# Antibody substitutions against ribosomal protein bS18

The target was small ribosomal subunit protein bS18 from Desulfovibrionaceae.

Target sequence: MAFRKKFTPKRKFCRFCADKNLPLDYKRPDILRDYITERGKIIARRITGTCAKHQRKLTTEIKRARQMALLFYTTVHSTDVKKKTV

Starting antibody Fv, numbered sequentially along each chain: VH: QVQLQESGPGLVKPSETLSVTCTVSGGSISSLRYSWGWIRQPPGKGLEWIGSIFGIINTFYNPSLKSRVTISVDTSKNQFSLKLSSVTAADTAVYYCARLGTIITDDGELILELRIEHWGQGTLVTVSS VL: DIQMTQSPSTLSASVGDSVTITCRASQSISSDLAWYQQKPGKAPKLLIYKASSLQSGVPSRFSGSGSGTEFTLTISSLQPDDFATYYCQQDYIIPPTFGQGTKLEIK

This is the structural model for those sequences.
């Protein structure tokens, strides 16, 4: 039961180090969403491979996006507790 | 929303390498919310999962094919590709690309969902002299 | 690997009938089972996930049940559009594996 679909990812490169054209910007919630959990919490860098420098910037930009209503912390009243097909 | 389109040569000679590319539109291949997979179906037969890729470098292959399979990503073209080496007539099939889900829990666990909500149209690859 | 065995291989029925397709797993997969419909020349379409959850946009005449090793897909009040091949798939461990299929034919 505990060994189903869980996996440990290989160590990753920081995407923002590897691709200088990848915007790390609060105005791109489509990119920032990859770095938050389904409850809206910021994902740890050991999971994403993001370097420490870019993780700090990412945190700042996610907080800015939350303030601009482009992202949300959690959805207390949301019916989207299940994964949805986009 | 997301659209998946397979492309590649429809005919491959025995012992050569089969290559199929999936072009993704309406979403990013580098997304951490999804993994990208290949499934094949020989004519008139059932479905076989070949493998998938998550996070650009994390590959999962069917053990039955693992020695012959490579799945790779080209982020600049928003594409992922299948290569299957040393093909025989048994590798003749319709090849589908697919998007599969990935869940990252608040505990930091990664869970690969293996059901397929989004399929490409499929492309027939025939292995023949 | 987990083997998935479907029965029957072929099923003949008329519009308006109710039919049941069975899928057995070679070991327990909890409720991690999906059902797909496939029409000739087209990609499979997901109908049911987690044994009994209906995928968005799928008619409610499709229902699934089971857990552990035995699972069923029931199609009530068959429509002409339902004559197709059906596959089960375990979504429990890697590699995901499919049943051999059940062809539902018009009688």
């Amino acid at each position: 039961m505990a060994f189903r679909k869980k996996f440990t990812p290989k160590r990753k490169f920081c995407r923002f180090c590897a691709d200088k054209n990848l915007p790390l910007d609060y105005k791109r919630p489509d990119i920032l969403r990859d770095y938050i959990t389904e409850r809206g919490k910021i994902i740890a860098r050991r999971i994403t491979g993001t370097c420490a420098k870019h993780q700090r910037k990412l945190t700042t930009e996610i907080k800015r996006a939350r303030q601009m209503a482009l992202l949300f912390y959690t959805t207390v009243h949301s019916t989207d507790v299940k994964k949805k097909t986009v | 929303q997301v659209q998946l389109q397979e492309s590649g040569p429809g005919l491959v000679k025995p012992s050569e390498t089969l290559s199929v590319t999936c072009t993704v539109s309406g979403g990013s291949i580098s997304s951490l919310r999804y993994s990208w997979g290949w499934i094949r179906q020989p004519p008139g037969k059932g479905l076989e999962w070949i493998g998938s890729i998550f996070g650009i470098i994390n590959t999962f292959y069917n053990p039955s094919l693992k020695s012959r399979v490579t799945i790779s990503v080209d982020t600049s073209k928003n594409q992922f590709s299948l290569k299957l080496s040393s093909v025989t007539a048994a590798d003749t099939a319709v090849y589908y690309c697919a998007r599969l889900g990935t869940i990252i829990t608040d505990d930091g666990e990664l869970i690969l969902e293996l059901r397929i909500e989004h399929w490409g149209q499929g492309t027939l690859v025939t292995v023949s002299s | 690997d987990i083997q998935m065995t479907q029965s029957p291989s072929t099923l003949s029925a008329s519009v308006g009938d109710s039919v049941t397709i069975t899928c057995r797993a070679s070991q327990s997969i909890s409720s991690d089972l999906a059902w797909y419909q496939q029409k000739p020349g087209k990609a499979p379409k997901l109908l049911i996930y987690k044994a009994s959850s209906l995928q968005s946009g799928v008619p409610s005449r499709f229902s699934g049940s089971g857990s552990g090793t035995e699972f069923t897909l029931t199609i009530s009040s068959l429509q002409p559009d339902d004559f197709a091949t059906y596959y089960c798939q375990q979504d429990y461990i890697i590699p995901p594996t499919f049943g051999q299929g059940t062809k539902l034919e018009i009688k």

All structures and effects described here were computed by structure prediction, and none was measured.

## The heavy-chain loops around target Phe7

The first mutant, heavy F54Y/G55I/F60N, altered CDR-H2, where Phe54 and Phe60 lay against target Phe7 and Gly55 had no steady contact. The combination appeared inconsequential for predicted binding and was not kept. Heavy Tyr54 still packed against target Phe7, while heavy Asn60 only grazed it. Heavy Ile55 brushed target Phe13, and heavy Ile56 settled against that ring. Small gains and losses may have cancelled.

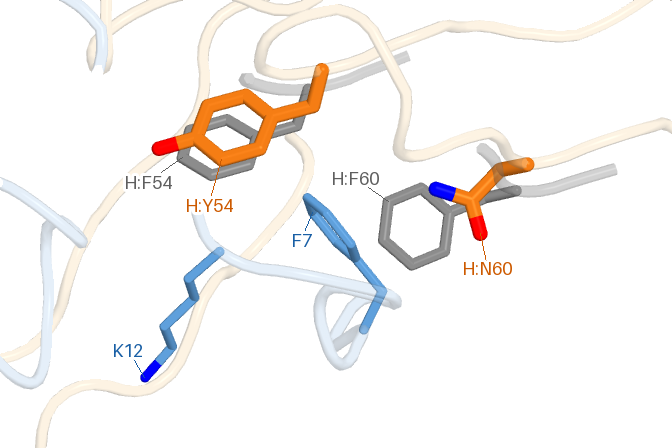
Heavy F54Y and F60N near target Phe7 and Lys12, with old side chains in gray, new ones in orange and target residues in blue. The close-ups each come from a single predicted structure, whose polar contacts are dashed; the text goes by what most predictions agree on, which may be fewer bonds.

Heavy L112K replaced a CDR-H3 leucine that packed against target Phe7 and formed a backbone-to-backbone hydrogen bond with target Lys5. According to the prediction, the antibody held the target about as well as before, and leucine stayed. Lysine preserved both contacts, probably because it offered the same backbone groups and a hydrocarbon stem to lay against the ring.

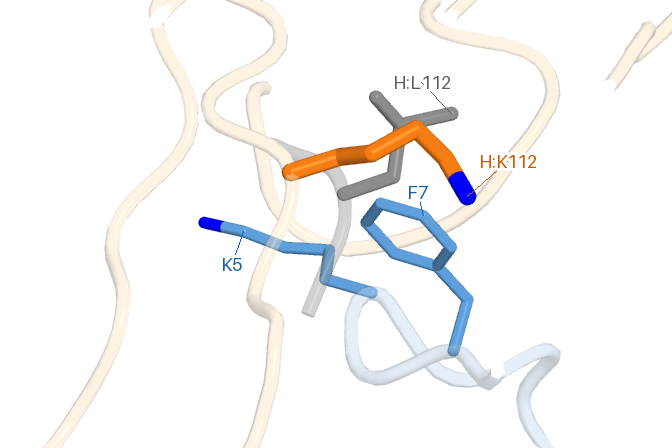
Heavy L112K beside target Lys5 and Phe7.

Heavy L110Y changed a nearby leucine that paired its backbone with target Phe7 and packed against target Phe7, Pro9 and Ile47. Grafting it onto the starting antibody greatly improved the predicted grip, and this mutant became the working design. Tyrosine retained those contacts and added a hydrogen bond to the backbone of target Ile47; heavy Ile56 also met target Phe13. The broad ring probably covered this hydrophobic patch more fully than leucine had.

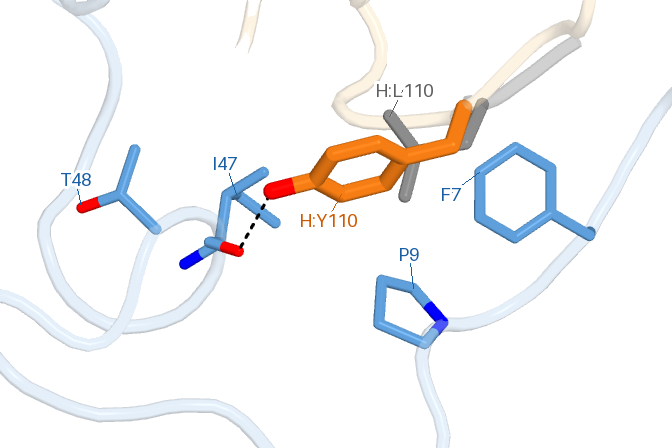
Heavy L110Y among target Phe7, Pro9, Ile47 and Thr48.

## CDR-H1 and the contact with target Ile47

Heavy S31R/G108Q was combined with light I94N. Heavy Ser31, in CDR-H1, had hydrogen-bonded to target Asp34, heavy Gly108 had skimmed target Ile47, and light Ile94 had rested on target Phe3. The set appeared highly beneficial to predicted binding, and all three entered the working design.

Heavy Arg31 formed salt bridges with target Asp30 and Asp34 and a hydrogen bond to the Asp30 backbone. Heavy Gln108 packed against target Ile47, whereas light Asn94 had no steady partner. The antibody also shifted, bringing heavy Ser30 against target Asp19 and Leu22 and parting heavy Asp106 from target Thr37. Pairing a positive charge with two carboxylates was a plausible source of the gain, but this mutant could not apportion the credit.

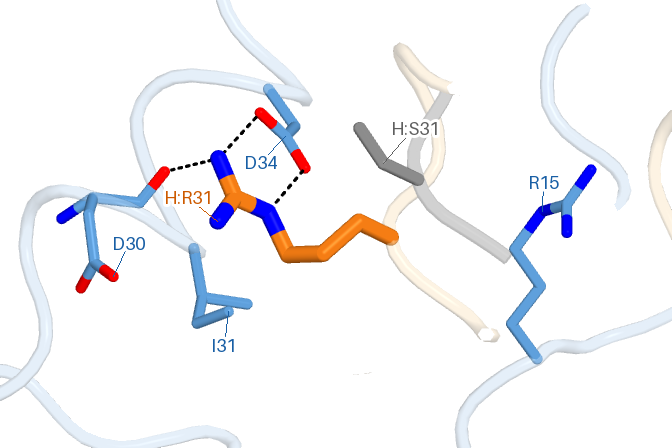
Heavy S31R with target Arg15, Asp30, Ile31 and Asp34.

Heavy R31G/I57L/I103K replaced that arginine, along with Ile57, which lay against target Arg11, and Ile103, which had no steady contact. The mutant was predicted to hold the target less well and was dropped. Heavy Gly31 made no salt bridges, and the antibody shifted so that heavy Ser30 left target Asp19 and Leu22. Heavy Leu57 added packing on target Phe13, and heavy Lys103 reached target Glu38. The lost charge pairs may have outweighed these additions.

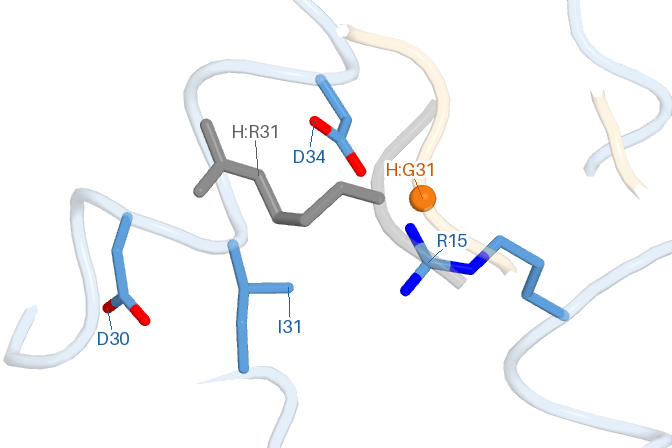
Heavy R31G with target Arg15, Asp30, Ile31 and Asp34.

Heavy Q108G restored the original glycine in CDR-H3, removing a side chain that packed against target Ile47. This improved the predicted grip and was carried into the working design. Glycine hardly touched the target, but heavy Asp106 no longer sat close to the like charge of target Glu38. Glycine's flexibility may have let the loop relax. The earlier gain therefore seemed to belong to heavy S31R, light I94N or both.

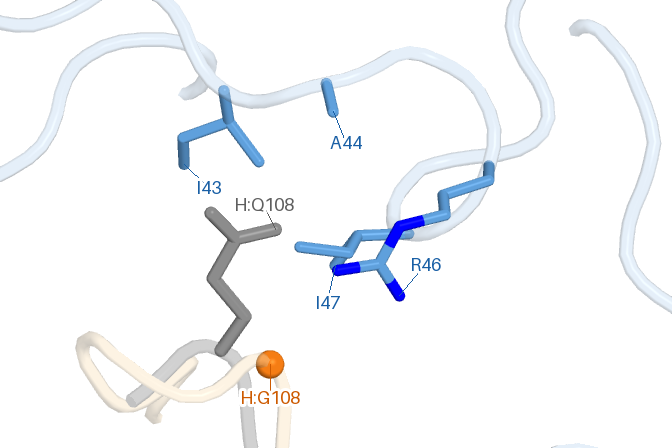
Heavy Q108G near target Ile43, Ala44, Arg46 and Ile47.

## The hydrophobic patch facing heavy position 110

Heavy Y110N put a small amide in place of the ring that spanned target Phe7, Pro9 and Ile47. It appeared severely detrimental to predicted binding, so tyrosine stayed. Asparagine kept the backbone pairing and still touched target Phe7 and Pro9, but lost both the packing and the hydrogen bond at Ile47. It was probably too short and polar for this surface.

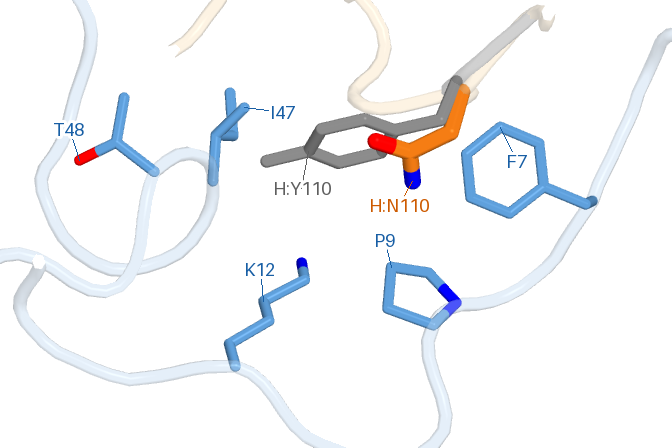
Heavy Y110N facing target Phe7, Pro9 and Ile47.

Heavy Y110P exchanged the same tyrosine for proline. According to the prediction, this made the antibody much worse at holding the target, and it was discarded. A backbone hydrogen bond to target Phe7 survived, but only target Pro9 remained packed against the side chain. Heavy Arg31 also lost its salt bridge to target Asp30. A compact nonpolar residue apparently could not cover the patch either.

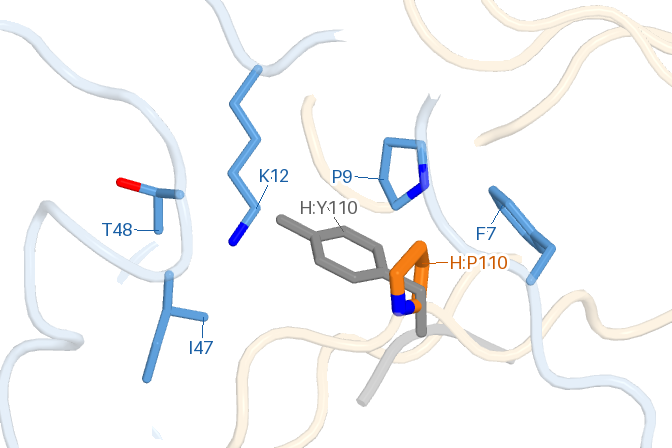
Heavy Y110P facing target Phe7, Pro9 and Ile47.

Heavy F60W/Y110F with light D32P removed the tyrosine's hydroxyl, enlarged a ring lying on target Phe7, and replaced a CDR-L1 aspartate salt-bridged to target Arg4. Together they left the predicted grip about the same and were not adopted. Heavy Phe110 kept all of tyrosine's packing without its hydrogen bond to target Ile47. Heavy Trp60 stayed on target Phe7, and light Pro32 merely brushed target Lys5. The ring at heavy 110 thus seemed more important than the hydroxyl, although the accompanying substitutions could have masked a cost.

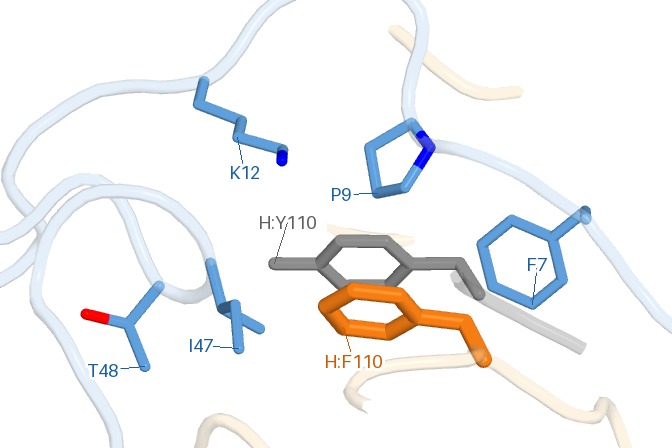
Heavy Y110F facing target Phe7, Pro9 and Ile47.

## Contacts in CDR-H3, CDR-L1 and CDR-H2

Heavy D106N neutralized a CDR-H3 aspartate that by now only grazed target Thr37. It appeared inconsequential for predicted binding and was not kept. Asparagine made the same faint contact, while light Tyr92 gained a hydrogen bond to target Arg4. With no steady partner, the charge probably had little to contribute.

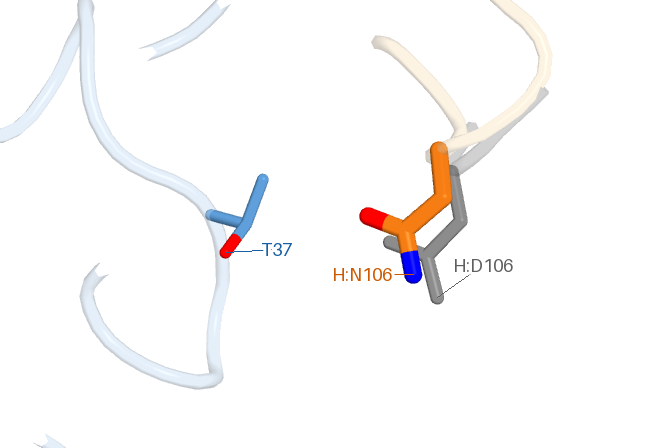
Heavy D106N near target Thr37.

Light D32Y replaced, on its own, the aspartate paired with target Arg4. The antibody was predicted to be no better or worse at holding the target, and aspartate stayed. Tyrosine found no steady contact, so the salt bridge seemed dispensable, perhaps because water competes well for charges at the edge of an interface.

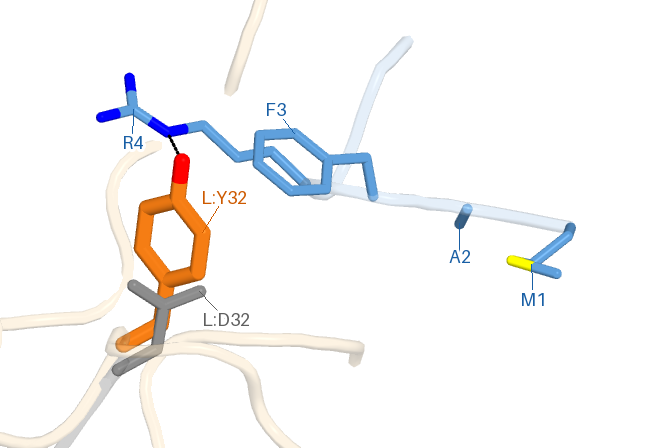
Light D32Y near target Met1, Ala2, Phe3 and Arg4.

Heavy I57K was joined with light S30A/D32E. Heavy Ile57 had packed against target Arg11, light Ser30 had lacked a steady contact, and light Asp32 had paired with target Arg4. Grafting these onto the working design left its predicted grip essentially unchanged, and they were set aside. Heavy Lys57 still lay along target Arg11 despite their like charges. Light Glu32 paired with target Lys5 instead, and light Ala30 remained without a partner. These positions seemed tolerant, though opposing effects could not be excluded.

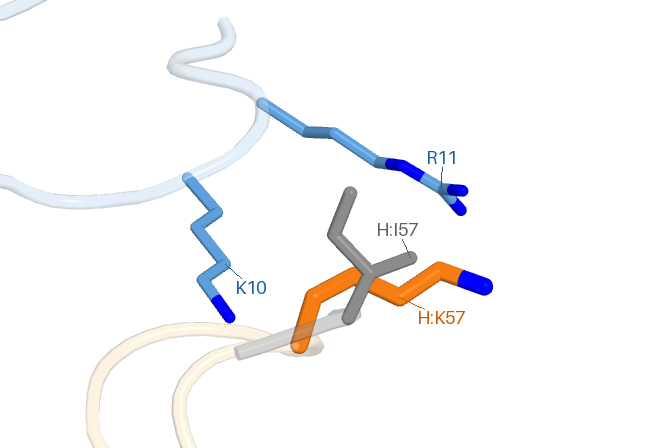
Heavy I57K beside target Lys10 and Arg11.

Heavy F60N, now alone, removed one of the rings lying against target Phe7. It appeared neutral for predicted binding and was not retained. Asparagine had no steady target contact, while heavy Asp106 gained a salt bridge to target Arg39. Heavy Phe54, Tyr110 and Leu112 may have covered target Phe7 well enough without it.

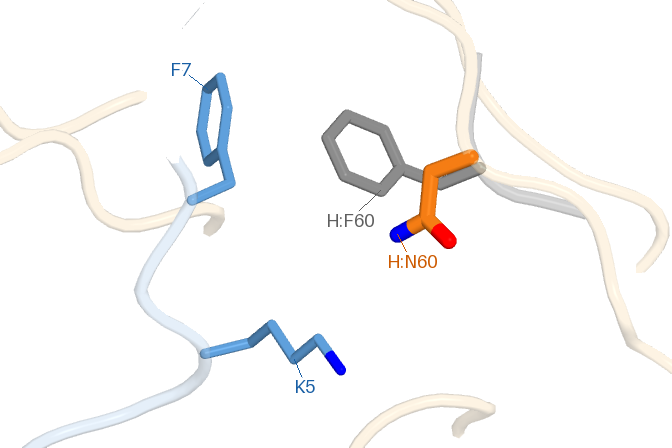
Heavy F60N near target Lys5 and Phe7.

## The target's aspartates and N-terminal segment

Heavy R31E reversed the charge of the residue bridging target Asp30 and Asp34. According to the prediction, the antibody became far worse at holding the target, and arginine stayed. Glutamate barely reached target Arg15 and Asp34, and a shift of the antibody took heavy Ser30 away from target Asp19 and Leu22. Heavy Arg33 paired with target Asp34 but did not make up the loss. The missing Arg31 salt bridges were the likely cause, perhaps compounded by repulsion between carboxylates.

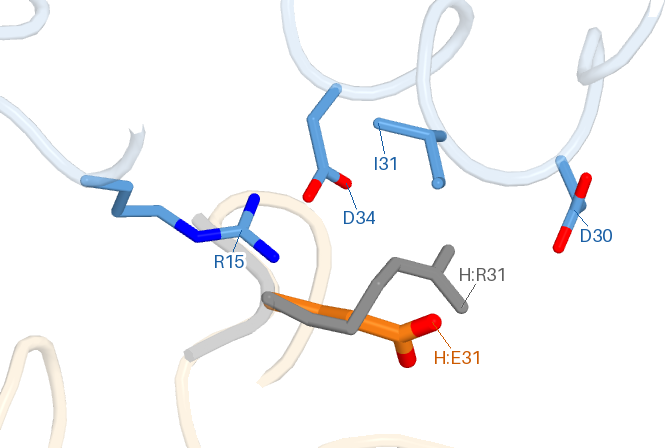
Heavy R31E with target Arg15, Asp30, Ile31 and Asp34.

Heavy R31Y placed a large, uncharged side chain opposite the same two aspartates. It greatly loosened the predicted grip and was also dropped. Tyrosine hydrogen-bonded to target Asp30 and packed against target Ile31, with no overall shift of the antibody. Bulk and a neutral hydrogen bond apparently could not replace the positive charge.

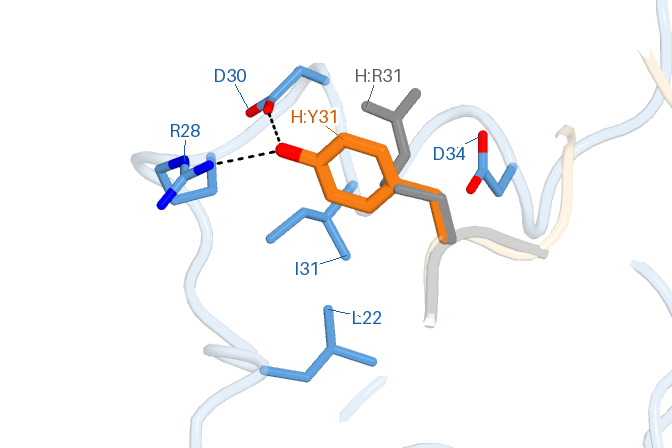
Heavy R31Y with target Leu22, Asp30, Ile31 and Asp34.

Light Y92K changed a CDR-L3 tyrosine that made glancing contact with target Phe3 and Arg4. It appeared inconsequential for predicted binding and was not adopted. Lysine only brushed target Lys5, so neither side chain was likely to be contributing much.

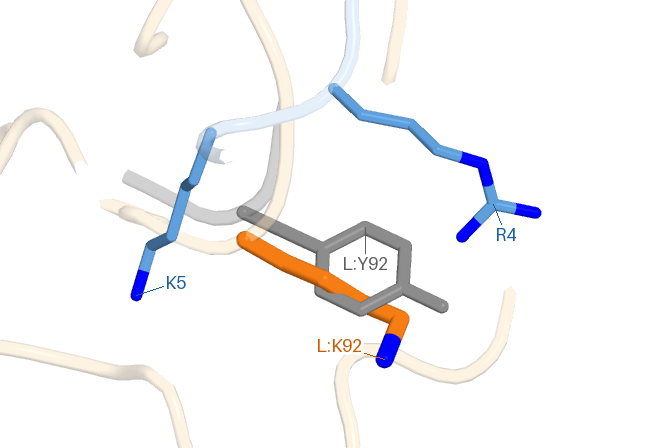
Light Y92K near target Arg4 and Lys5.

Heavy R31S/F54Y/L112P altered the arginine at the two aspartates, a ring packed against target Phe7 and Arg15, and the leucine whose backbone paired with target Lys5. The mutant was predicted to hold the target much less well, so the working design stood. Heavy Ser31 offered only a hydrogen bond to target Asp34, and heavy Tyr54 packed against target Phe7 and Pro9. Heavy Pro112 still touched target Phe7 but, lacking an amide hydrogen, lost the backbone bond. The antibody shifted, and heavy Ser30 again left target Asp19 and Leu22. The losses at heavy 31 and 112 could both have contributed.

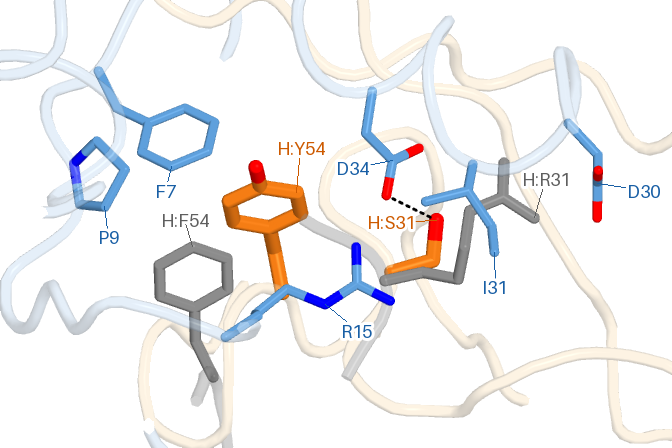
Heavy R31S and F54Y with target Phe7, Pro9, Arg15, Asp30 and Asp34.

## What bS18 asks of a binder

The best design carried heavy S31R/L110Y and light I94N. It had a confidently modelled interface and was predicted to bind far better than the starting antibody.

Final sequence: VH: QVQLQESGPGLVKPSETLSVTCTVSGGSISRLRYSWGWIRQPPGKGLEWIGSIFGIINTFYNPSLKSRVTISVDTSKNQFSLKLSSVTAADTAVYYCARLGTIITDDGEYILELRIEHWGQGTLVTVSS VL: DIQMTQSPSTLSASVGDSVTITCRASQSISSDLAWYQQKPGKAPKLLIYKASSLQSGVPSRFSGSGSGTEFTLTISSLQPDDFATYYCQQDYINPPTFGQGTKLEIK

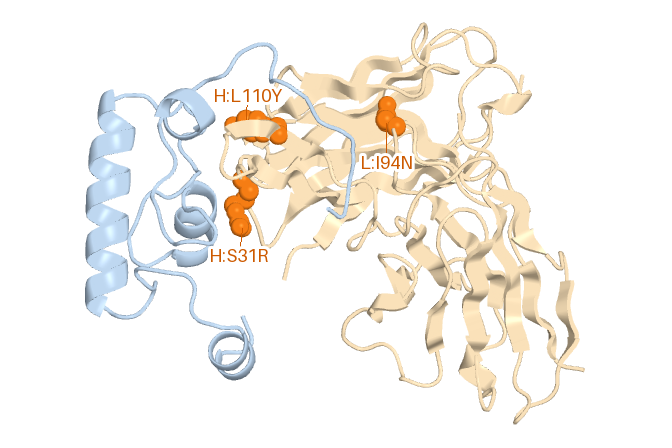
The final complex, with the target in pale blue, the antibody in pale orange and side chains that differ from the start as orange spheres.

The predictions favored two anchors. One was an aromatic ring at heavy 110, spanning target Phe7, Pro9 and Ile47. Tyrosine had the clearest support, with phenylalanine a plausible alternative. The other was arginine at heavy 31, pairing with target Asp30 and Asp34. Around them, the CDR-H3 backbone paired with target Lys5 and Phe7, heavy Ser30 met target Asp19 and Leu22, and glycine was preferred over glutamine at heavy 108.

Heavy 60 and 106 and light 32 and 92 tolerated the substitutions tried without a predicted gain, as did heavy 112 with lysine. Light Asn94 was carried along without a separate test. The predictions argued against small side chains at heavy 110, acidic or neutral ones at heavy 31 and, less certainly, a proline that interrupts the backbone pairing at heavy 112.